# Antibody replacements at a surface of NAD kinase

The antibody Fv covers a mixed surface on NAD kinase (nadK) from *Syntrophomonas wolfei* subsp. *wolfei*: a glycine-rich turn, helices and loops bearing basic side chains, and a neighboring strand. All structures and binding outcomes here come from computation rather than measurement.

Target: MKIILVNNRFKENTEKKAQEIAGQLSALNVEVIIDNGLDEPYAGTVDFIMVLGGDGTMLRAARRYGQRAIPVLGVNMGTVGFLSNIEINELAEYLPLILREEYSLEARMMLEVAVFQQQSLLTRVFCLNELLLRSNSPRMLSFALEISGQKLEPYRGDGLIVSTTTGSTAYSLSAGGPIADPQLDAFIVTPVASHIINKRPLVVSPEREISLHLLEEREAIIGIDGQIKMDFGAENRVLIKRAPHPLLMVNLKAKPFFTSIDRSLQRQ

Starting design: VH: EVQLVQSGAEVKKPGASVKVSCKASGYTFTDYAIHWVRQAPGQGLEWIGGINTYTGDTTYRRKFQGRVTMTADTSTSTVYMELSSLRSEDTAVYYCARDESYYDYLSGTFDYWGQGTLVTVSS VL: DVQVTQSPSSLSASVGDRVTITCRSSQSLVYSEGNTYLSWYLHKPGKAPQLLIYDVSNRFSGVPDRFSGSGSGTDFTLTISSLQPEDFATYYCLQGTHFPLTFGQGTKVEIK

Computed backbone of the complex, before any changes:
Amino acid sequence: MKIILVNNRFKENTEKKAQEIAGQLSALNVEVIIDNGLDEPYAGTVDFIMVLGGDGTMLRAARRYGQRAIPVLGVNMGTVGFLSNIEINELAEYLPLILREEYSLEARMMLEVAVFQQQSLLTRVFCLNELLLRSNSPRMLSFALEISGQKLEPYRGDGLIVSTTTGSTAYSLSAGGPIADPQLDAFIVTPVASHIINKRPLVVSPEREISLHLLEEREAIIGIDGQIKMDFGAENRVLIKRAPHPLLMVNLKAKPFFTSIDRSLQRQ
Amino acid sequence: EVQLVQSGAEVKKPGASVKVSCKASGYTFTDYAIHWVRQAPGQGLEWIGGINTYTGDTTYRRKFQGRVTMTADTSTSTVYMELSSLRSEDTAVYYCARDESYYDYLSGTFDYWGQGTLVTVSS
Amino acid sequence: DVQVTQSPSSLSASVGDRVTITCRSSQSLVYSEGNTYLSWYLHKPGKAPQLLIYDVSNRFSGVPDRFSGSGSGTDFTLTISSLQPEDFATYYCLQGTHFPLTFGQGTKVEIK
């Protein structure tokens, strides 16, 4: 059995804990690869991914490994997030179940994001929570949104969020978007500080294609999961689709989503 | 308009503690981490640590481990940094700064800064 | 700790001059997905530091285009193409890739 441990480069105690866990697993004849983000993603075959950290560490793991259909377990290292399933002090209790593959999986939709310069593909990235289009100057943006070839009235404002249902409790919520059940597949399109009074958040079928481009020359940024940033100008467009594979989240311990909604409200 | 407003200057004796506040406004407080940076007289900038305002999770530079505590109060959009067992070399201007990335994915890039708080440690 | 060394420690220049400041890291600053967390700050006495450049080369919102950043891996440069009177300050680079976060020692730019 081969496992990837994904950890956070900013936490010295997380690195020490990752090494301790790797030692325990090696004693059980489990091969362990540690990924702190400084090296290229492991390209070989693995059976399981364990994320040691909070939601941001999970987002990185999802972008690196989410399209590979590998079970991913979130292990909280001391504070509660939306994407962790068990606490670090519970790992020993659940480890036998992990090794026997006695757990359920919850599929979480991901975005596939393709950025173009004119007709040329610049990059393709995957996203668990959201894509953010925002102004990179004091001036607001004017931009076009198309949904499966249907051109909406132009947007004016600070930007736009295209979120998964998993991302509905993140930046989208702060911008006025709805809380969505993460078991649903959908796009949530949330304007950021729109100056057009009739621009409400949209919930869109995951089968749609979403396209964004600027209507005038402005400095803008595309943000992915709040962690990747790309310059975006008048010669660019971005195409957003449902990713080919969902993130497969491991469920060892019941985490009732609806009774935990109060934590998302605290972000307001 | 993003603003970080810090508490006023402090004069302390060696061995005491100081607690500096940093009140955020103009953005969603829990979307961004807050870091603390200091500058002693005649010295450069020194990173102390940071707090994820969403989770309350903290990361401290090793030399401050055990002497520094950072907390966040989401009801007032305020971060606190408490430094204990003060020494004369802790005399510095202390800044809070926002990390431009949010979640627990810290980019270590500080887009907005507080005005600074002078802490003077003298006997 | 990753060491970040700036050069020069100070310089004097006239309004209109091109100014170049370098920042060298003891380790590569490349992180996940090619992100390189090297940023530049301007600091005037009695004021808070101000972000100029992030991710090596991206100007922060509202920063004049006379400021530019470049570099890769371990070697980075801040360039001021035509120095203005308001550019008198101390400049710092910061690496954000490795724990702990570390600043360069600073470069004082004096205008005559």
């Amino acid at each position: 059995m081969k496992i990837i441990l994904v950890n956070n480069r900013f936490k010295e105690n997380t690195e020490k804990k990752a090494q301790e866990i790797a030692g325990q697993l090696s004693a059980l004849n489990v091969e362990v690869i540690i990924d702190n983000g400084l090296d290229e993603p492991y390209a070989g075959t693995v059976d399981f991914i364990m994320v040691l950290g909070g939601d941001g560490t999970m987002l990185r793991a999802a972008r690196r490994y989410g399209q590979r259909a590998i079970p991913v377990l979130g292990v909280n290292m001391g504070t509660v997030g939306f994407l962790s399933n068990i606490e670090i002090n519970e790992l020993a209790e659940y480890l036998p179940l992990i090794l026997r593959e006695e757990y359920s999986l919850e599929a979480r939709m991901m975005l596939e994001v393709a950025v173009f310069q004119q007709q040329s593909l610049l990059t393709r990235v995957f996203c668990l929570n959201e894509l953010l289009l925002r102004s990179n100057s004091p001036r607001m943006l004017s931009f076009a949104l198309e949904i499966s070839g249907q051109k909406l009235e132009p947007y004016r404002g600070d930007g736009l969020i295209v979120s998964t249902t998993t991302g509905s409790t993140a930046y989208s919520l702060s911008a006025g978007g709805p809380i969505a059940d993460p078991q649903l597949d959908a796009f949530i399109v949330t304007p950021v500080a729109s100056h057009i009074i009739n621009k409400r958040p949209l919930v869109v079928s995951p089968e749609r294609e979403i396209s964004l481009h600027l209507l005038e020359e402005r400095e803008a940024i595309i943000g992915i999961d709040g962690q990747i940033k790309m310059d975006f100008g008048a010669e660019n467009r971005v195409l957003i689709k449902r990713a080919p594979h969902p993130l497969l989240m491991v469920n060892l311990k019941a985490k009732p989503f609806f009774t935990s909604i109060d934590r998302s409200l605290q972000r307001q | 308009e993003v603003q970080l407003v810090q508490s006023g200057a402090e004069v302390k004796k060696p061995g005491a503690s100081v607690k500096v506040s940093c009140k955020a406004s103009g953005y969603t407080f829990t979307d961004y981490a807050i870091h603390w940076v200091r500058q002693a007289p005649g010295q450069g900038l020194e990173w102390i640590g940071g707090i994820n305002t969403y989770t309350g999770d903290t990361t401290y530079r090793r030399k401050f481990q055990g002497r520094v505590t950072m907390t966040a109060d989401t009801s007032t959009s305020t971060v606190y940094m408490e430094l204990s067992s003060l020494r004369s070399e802790d005399t510095a201007v202390y800044y809070c700064a926002r990390d431009e990335s949010y979640y627990d994915y810290l980019s270590g890039t500080f887009d907005y800064w507080g005005q600074g708080t002078l802490v003077t440690v003298s006997s | 700790d990753v060491q970040v060394t700036q050069s020069p420690s100070s310089l004097s220049a006239s309004v209109g001059d091109r100014v170049t400041i370098t920042c060298r890291s003891s380790q590569s600053l490349v992180y996940s997905e090619g992100n390189t967390y090297l940023s530049w700050y301007l600091h005037k006495p009695g004021k808070a530091p101000q972000l100029l450049i992030y991710d090596v080369s991206n100007r922060f919102s509202g920063v004049p285009d006379r400021f530019s950043g470049s570099g890769s891996g371990t070697d980075f440069t801040l360039t001021i193409s035509s120095l203005q009177p308001e550019d008198f300050a101390t400049y710092y680079c910061l690496q954000g890739t490795h724990f702990p976060l570390t600043f360069g020692q600073g470069t004082k730019v004096e205008i005559k």

Numbering runs sequentially along each chain, not by an antibody scheme. Each step modifies the parent, the best design so far.

## 1. Heavy-chain T59Y/Y105W, light-chain G96A

Heavy-chain Thr59 grazes target Phe10 and Lys11, and heavy-chain Tyr105 rests against target Gln227. The light-chain Gly96 backbone hydrogen-bonds to target Arg9.

Predicted affinity decreases, and the parent stays. Tyr59 reaches target Phe10 and Asn13 and Ala96 keeps the bond, but Trp105 finds no stable contact. That loss, along with a broken salt bridge to target Lys11, may explain the decline.

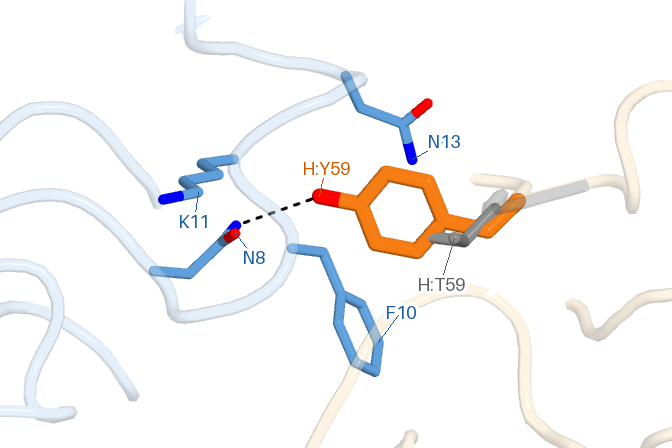
Heavy-chain T59Y near target Phe10, Lys11 and Asn13, with the old side chain gray, the new one orange and target residues blue. Each close-up shows one of several predicted models, with close polar atoms joined by dashes; the text follows the consensus of the predictions, so the two can differ.

## 2. Light-chain N35D/G96A

Asn35 lightly contacts target Gln227 and Ile228, while Gly96 bonds through its backbone to target Arg9.

The calculation favors the pair, which is carried forward. Asp35 only brushes target Ile228, and Ala96 retains the bond. Heavy-chain Tyr102 gains contacts with target Leu59 and Asn129, so the benefit may be indirect.

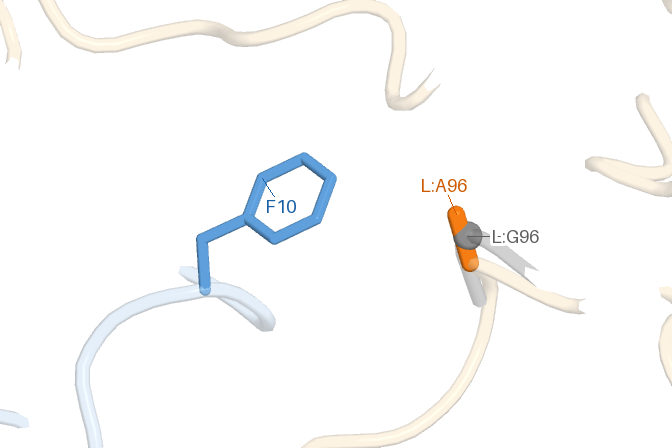
Light-chain G96A beside target Phe10.

## 3. Heavy-chain L106F, light-chain D35N

Heavy-chain Leu106 lies against target Phe10 and bonds through its backbone to target Arg9. Light-chain Asp35 skims target Ile228.

The variant scores level with the parent and is not kept. Phe106 reproduces both leucine contacts, and Asn35 grazes target Gln227. The ring apparently adds little.

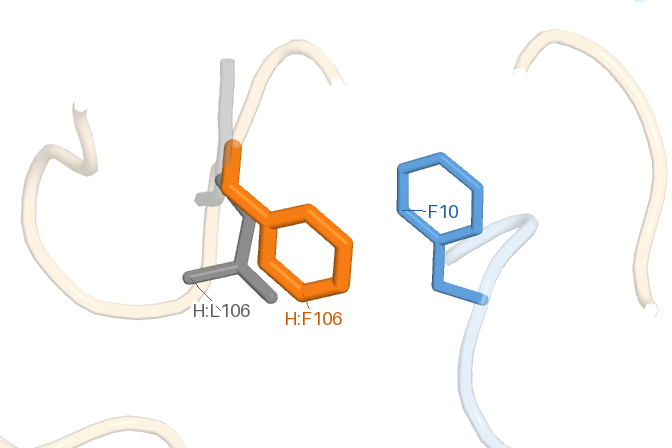
Heavy-chain L106F beside target Phe10.

## 4. Heavy-chain T30D/T55S/T59Y/Y103F, light-chain N58R

Heavy-chain Thr30, Thr55 and Thr59 make marginal contact with target Arg267, Thr79 and Phe10, respectively, and heavy-chain Tyr103 leans on target Asp55. Light-chain Asn58 just reaches target Asp231.

Predicted affinity increases, making this the parent. Arg58 forms a salt bridge with target Asp231, contacts Ile221 and Lys229, and bonds to the latter's backbone. Tyr59 meets target Phe10 and Lys11, Phe103 adds target Ala170, and Ser55 settles on target Thr79, while Asp30 has no stable partner. Charge pairing and fuller packing plausibly help, but no replacement is isolated.

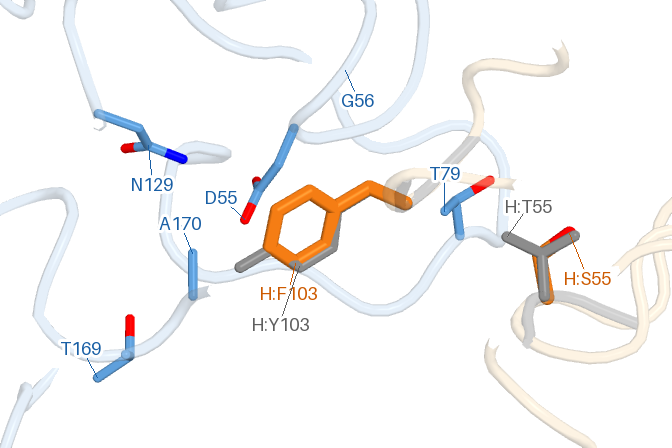
Heavy-chain Y103F/T55S with target Asp55, Thr79 and Ala170.

## 5. Heavy-chain S55T, light-chain S61T

Heavy-chain Ser55 contacts target Thr79, and light-chain Ser61 brushes target Ser137 and Pro138.

The calculation shows no preference, so the parent remains. Thr55 keeps its neighbor and Thr61 fits more closely against both of its own. Contacts lost at target Asn8 and Lys11 may offset this.

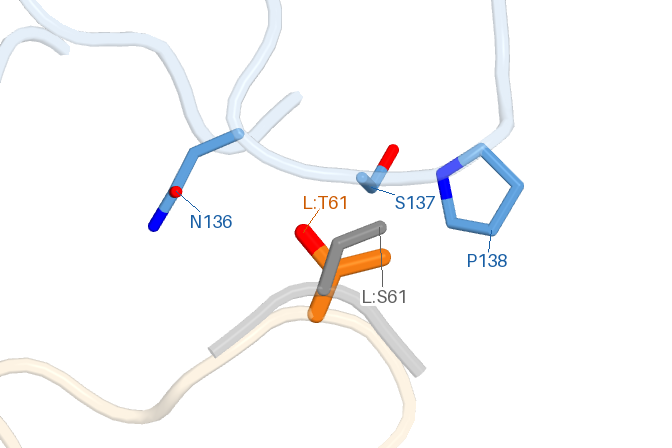
Light-chain S61T with target Asn136, Ser137 and Pro138.

## 6. Heavy-chain S55T, light-chain D35N/T97D

Heavy-chain Ser55 sits against target Thr79 and light-chain Asp35 against target Ile228. The light-chain Thr97 backbone bonds to target Arg9.

This combination scores far below the parent and is dropped. Thr55 holds its contact and Asn35 bonds to the target Gln227 backbone, but Asp97 loses the arginine bond and light-chain Tyr31 releases target Asn36. T97D is the likeliest cause, since the other replacements appeared in neutral steps. A carboxylate near target Leu38 may unsettle the loop.

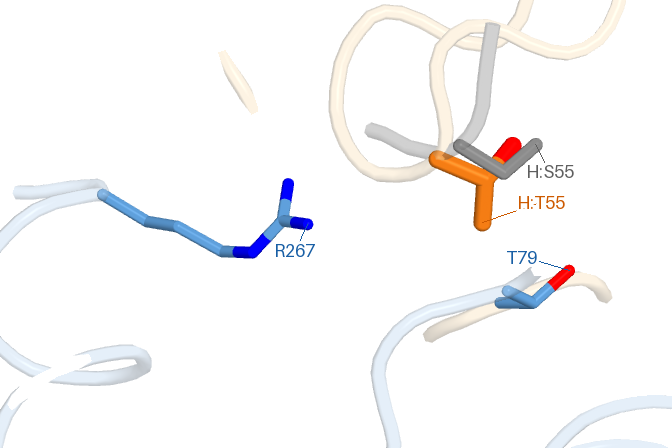
Heavy-chain S55T with target Thr79 and Arg267.

## 7. Heavy-chain Y54E/Y105H, light-chain D55W

The heavy-chain Tyr54 backbone bonds to target Arg267. Heavy-chain Tyr105 lies on target Gln227 and bonds to its backbone, while light-chain Asp55 grazes target Lys229.

The set is slightly disfavored by the calculation and is not adopted. Glu54 gains a salt bridge to target Arg267, and Trp55 covers target Ile228 and Lys229. However, His105 loses the hydrogen bond, as does heavy-chain Leu106 at target Arg9, perhaps outweighing those gains.

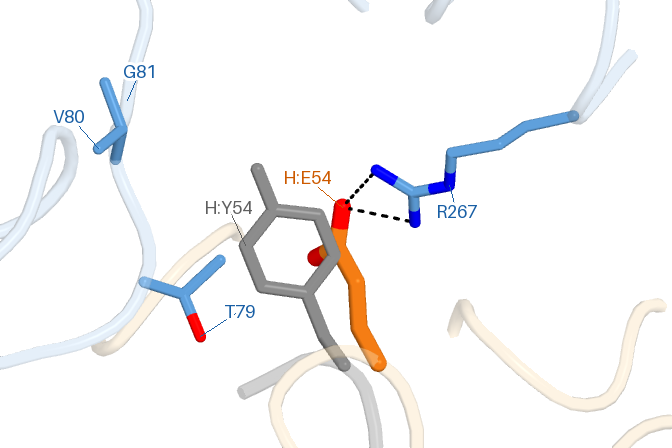
Heavy-chain Y54E with target Thr79, Val80, Gly81 and Arg267.

## 8. Heavy-chain D31S, light-chain D35S

Heavy-chain Asp31 has no lasting contact, while light-chain Asp35 rests on target Ile228.

Predicted affinity is essentially unchanged, and the parent stays. Ser31 bonds to target Arg267, but Ser35 only skims target Gln227 and Ile228, possibly an even trade.

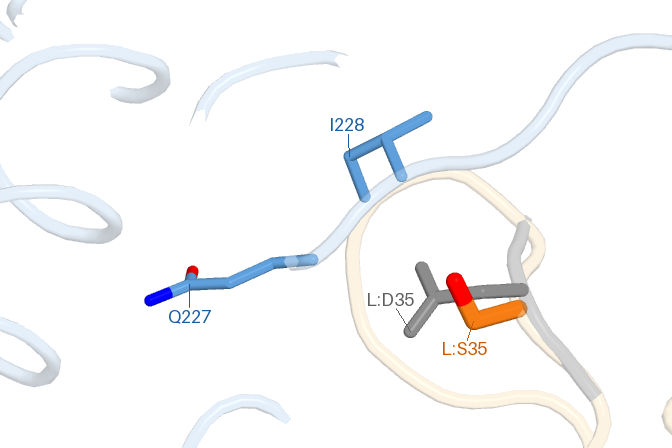
Light-chain D35S with target Gln227 and Ile228.

## 9. Heavy-chain S55T, light-chain D35S/F60L/S61T

Heavy-chain Ser55 contacts target Thr79. Light-chain Asp35 meets target Ile228, light-chain Phe60 has no stable partner, and light-chain Ser61 brushes target Ser137 and Pro138.

The variant scores slightly above the parent and succeeds it. Thr55 adds a backbone hydrogen bond to target Thr79. Thr61 fits against target Ser137 and Pro138 and bonds to the Asn136 backbone. Ser35 makes only faint contact, and Leu60 nothing steady. The new bonds may help, although the same two threonines brought no gain in step 5.

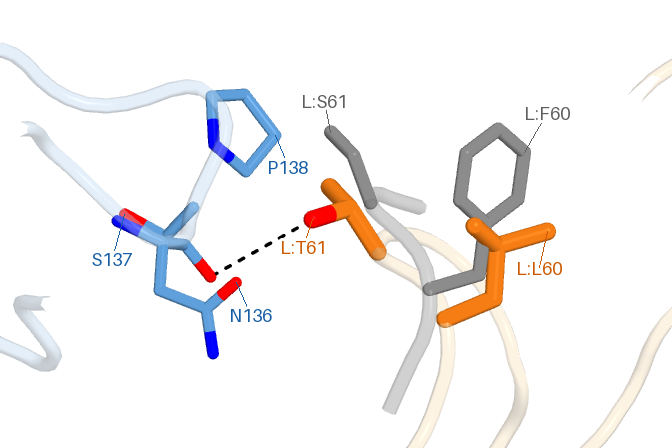
Light-chain S61T/F60L with target Asn136, Ser137 and Pro138.

## 10. Heavy-chain L106M, light-chain T61S

Heavy-chain Leu106 engages target Arg9 and Phe10, and light-chain Thr61 lies along the target loop from Asn136 to Pro138.

Neither design is favored by the calculation, so the parent continues. Met106 preserves the leucine contacts, suggesting that several hydrophobic shapes fit. Ser61 loosens its hold, while salt bridges gained at target Glu12 and Lys229 may compensate.

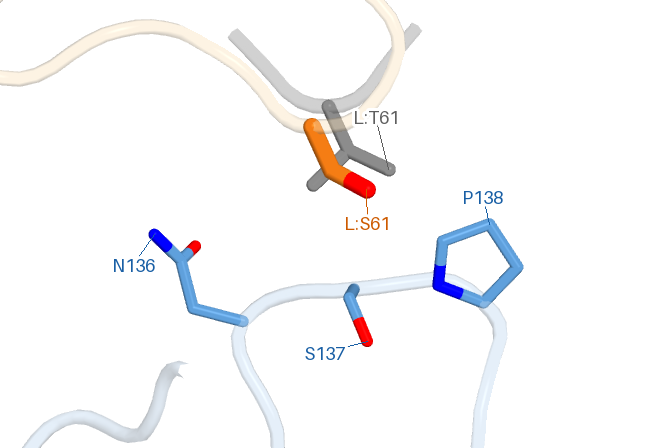
Light-chain T61S beside target Asn136, Ser137 and Pro138.

## 11. Heavy-chain D31S/D57E, light-chain T61S

Neither heavy-chain aspartate contacts the target consistently. Light-chain Thr61 bonds to target Asn136 and touches the next two residues.

Predicted affinity holds about steady, leaving the parent in place. Glu57 forms a salt bridge with target Lys11, Ser31 remains unengaged, and Ser61 loses the bond. The gain and loss may cancel.

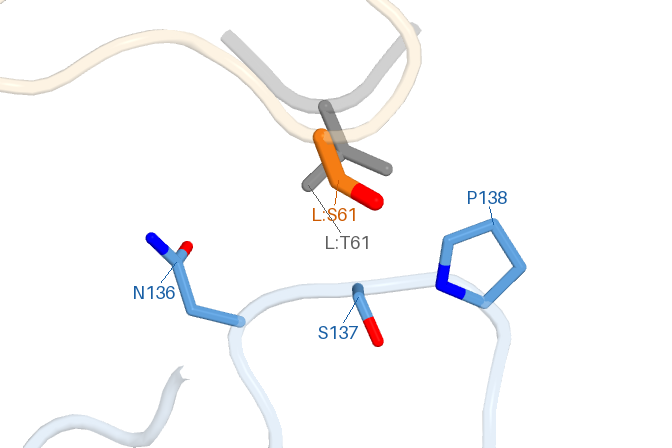
Target Asn136, Ser137 and Pro138 around light-chain T61S.

## 12. Heavy-chain Y102S/F103S, light-chain T61S

Heavy-chain Tyr102 nestles among target Leu59, Ala170, Tyr171, Asp225 and Gly226, hydrogen-bonding to Asn129 and Glu130. Heavy-chain Phe103 contacts target Asp55 and Ala170, and light-chain Thr61 holds the target Asn136 loop.

The calculation disfavors this set, and it is discarded. Ser102 scarcely reaches target Gly226, Ser103 loses stable contact, and Ser61 retains target Ser137. Since T61S was tolerated earlier, the space vacated by the two rings is the probable cause.

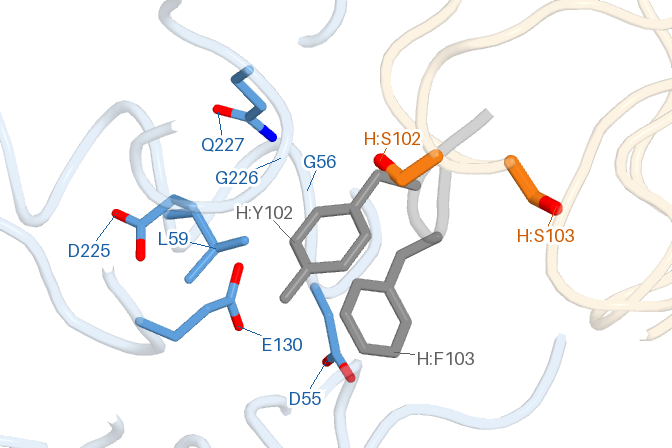
Heavy-chain Y102S/F103S with target Asp55, Leu59, Glu130, Asp225 and Gly226.

## 13. Heavy-chain D104L

Asp104 hydrogen-bonds to the backbone of target Gly54, Gly56 and Thr57, and to the Thr57 side chain.

Predicted affinity decreases sharply, so aspartate stays. Leu104 has no stable contact, and heavy-chain Tyr102 loses target Leu59 and Asn129. Glycine-rich turns often cradle anions with their backbone amides, so leucine probably removes an anchor for the binder's loop.

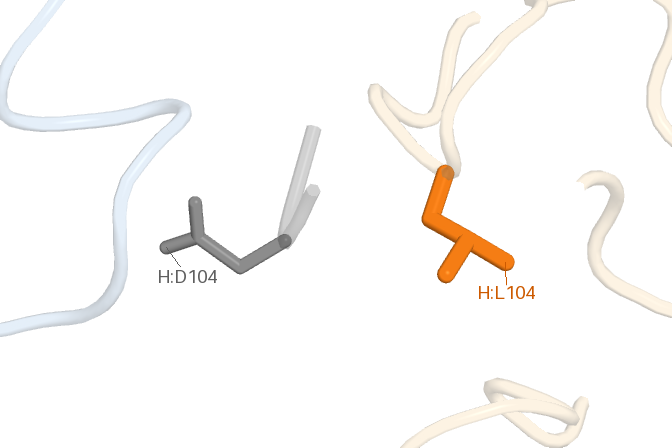
Heavy-chain D104L, with the old binder laid onto the new pose and no target residue near enough to draw.

## 14. Heavy-chain S101G, light-chain T61S

Heavy-chain Ser101 only grazes target Tyr171, while light-chain Thr61 contacts target Asn136 through Pro138.

The variant scores below the parent and is set aside. Ser61 bonds to the target Ser137 backbone, and Gly101 has no steady partner. Heavy-chain Tyr102 loses target Leu59, Asn129 and Glu130, suggesting that glycine's flexibility lets the adjacent ring slip.

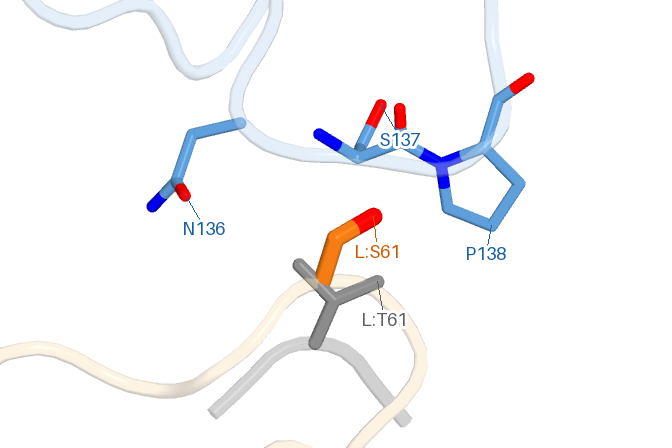
Light-chain T61S near target Asn136, Ser137 and Pro138.

## The resulting design

The step 9 design is the best overall, with predicted affinity far above the start. It carries heavy-chain T30D/T59Y/Y103F and light-chain N35S/N58R/F60L/S61T/G96A.

Final design: VH: EVQLVQSGAEVKKPGASVKVSCKASGYTFDDYAIHWVRQAPGQGLEWIGGINTYTGDTYYRRKFQGRVTMTADTSTSTVYMELSSLRSEDTAVYYCARDESYFDYLSGTFDYWGQGTLVTVSS VL: DVQVTQSPSSLSASVGDRVTITCRSSQSLVYSEGSTYLSWYLHKPGKAPQLLIYDVSRRLTGVPDRFSGSGSGTDFTLTISSLQPEDFATYYCLQATHFPLTFGQGTKVEIK

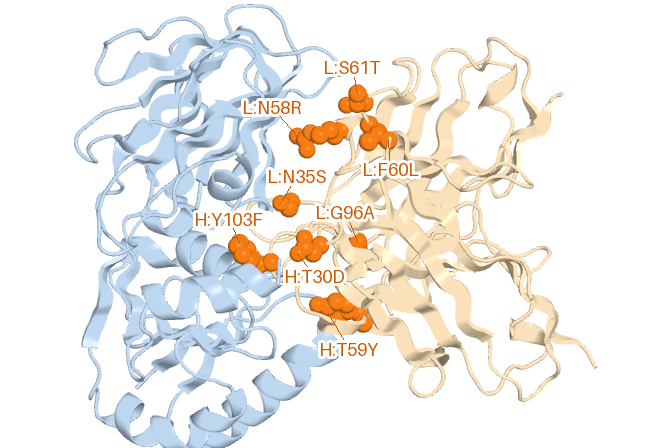
The final complex, with the target pale blue, the binder pale orange and side chains that differ from the start as orange spheres.

## What the predictions favor

The predictions favor a heavy-chain CDR3 with Asp104 at the target's glycine-rich turn, the only position tested alone. They also favor aromatic rings at heavy-chain 102 and 103, and probably a hydrogen-bonding tyrosine at 105. Heavy-chain 106 accepts leucine, phenylalanine or methionine against target Phe10.

Light-chain Tyr31, Ser32 and Glu33, never varied, engage the target helix bearing Arg60, Arg63 and Arg64. Light-chain Arg58 opposite target Asp231 and light-chain Ala96 beside target Arg9 belong to favored combinations, while light-chain 35 and 61 tolerate different small polar residues.

The calculations argue most directly against leucine at heavy-chain 104. Combined replacements also caution against shrinking both heavy-chain rings at 102 and 103, glycine at heavy-chain 101, and aspartate at light-chain 97.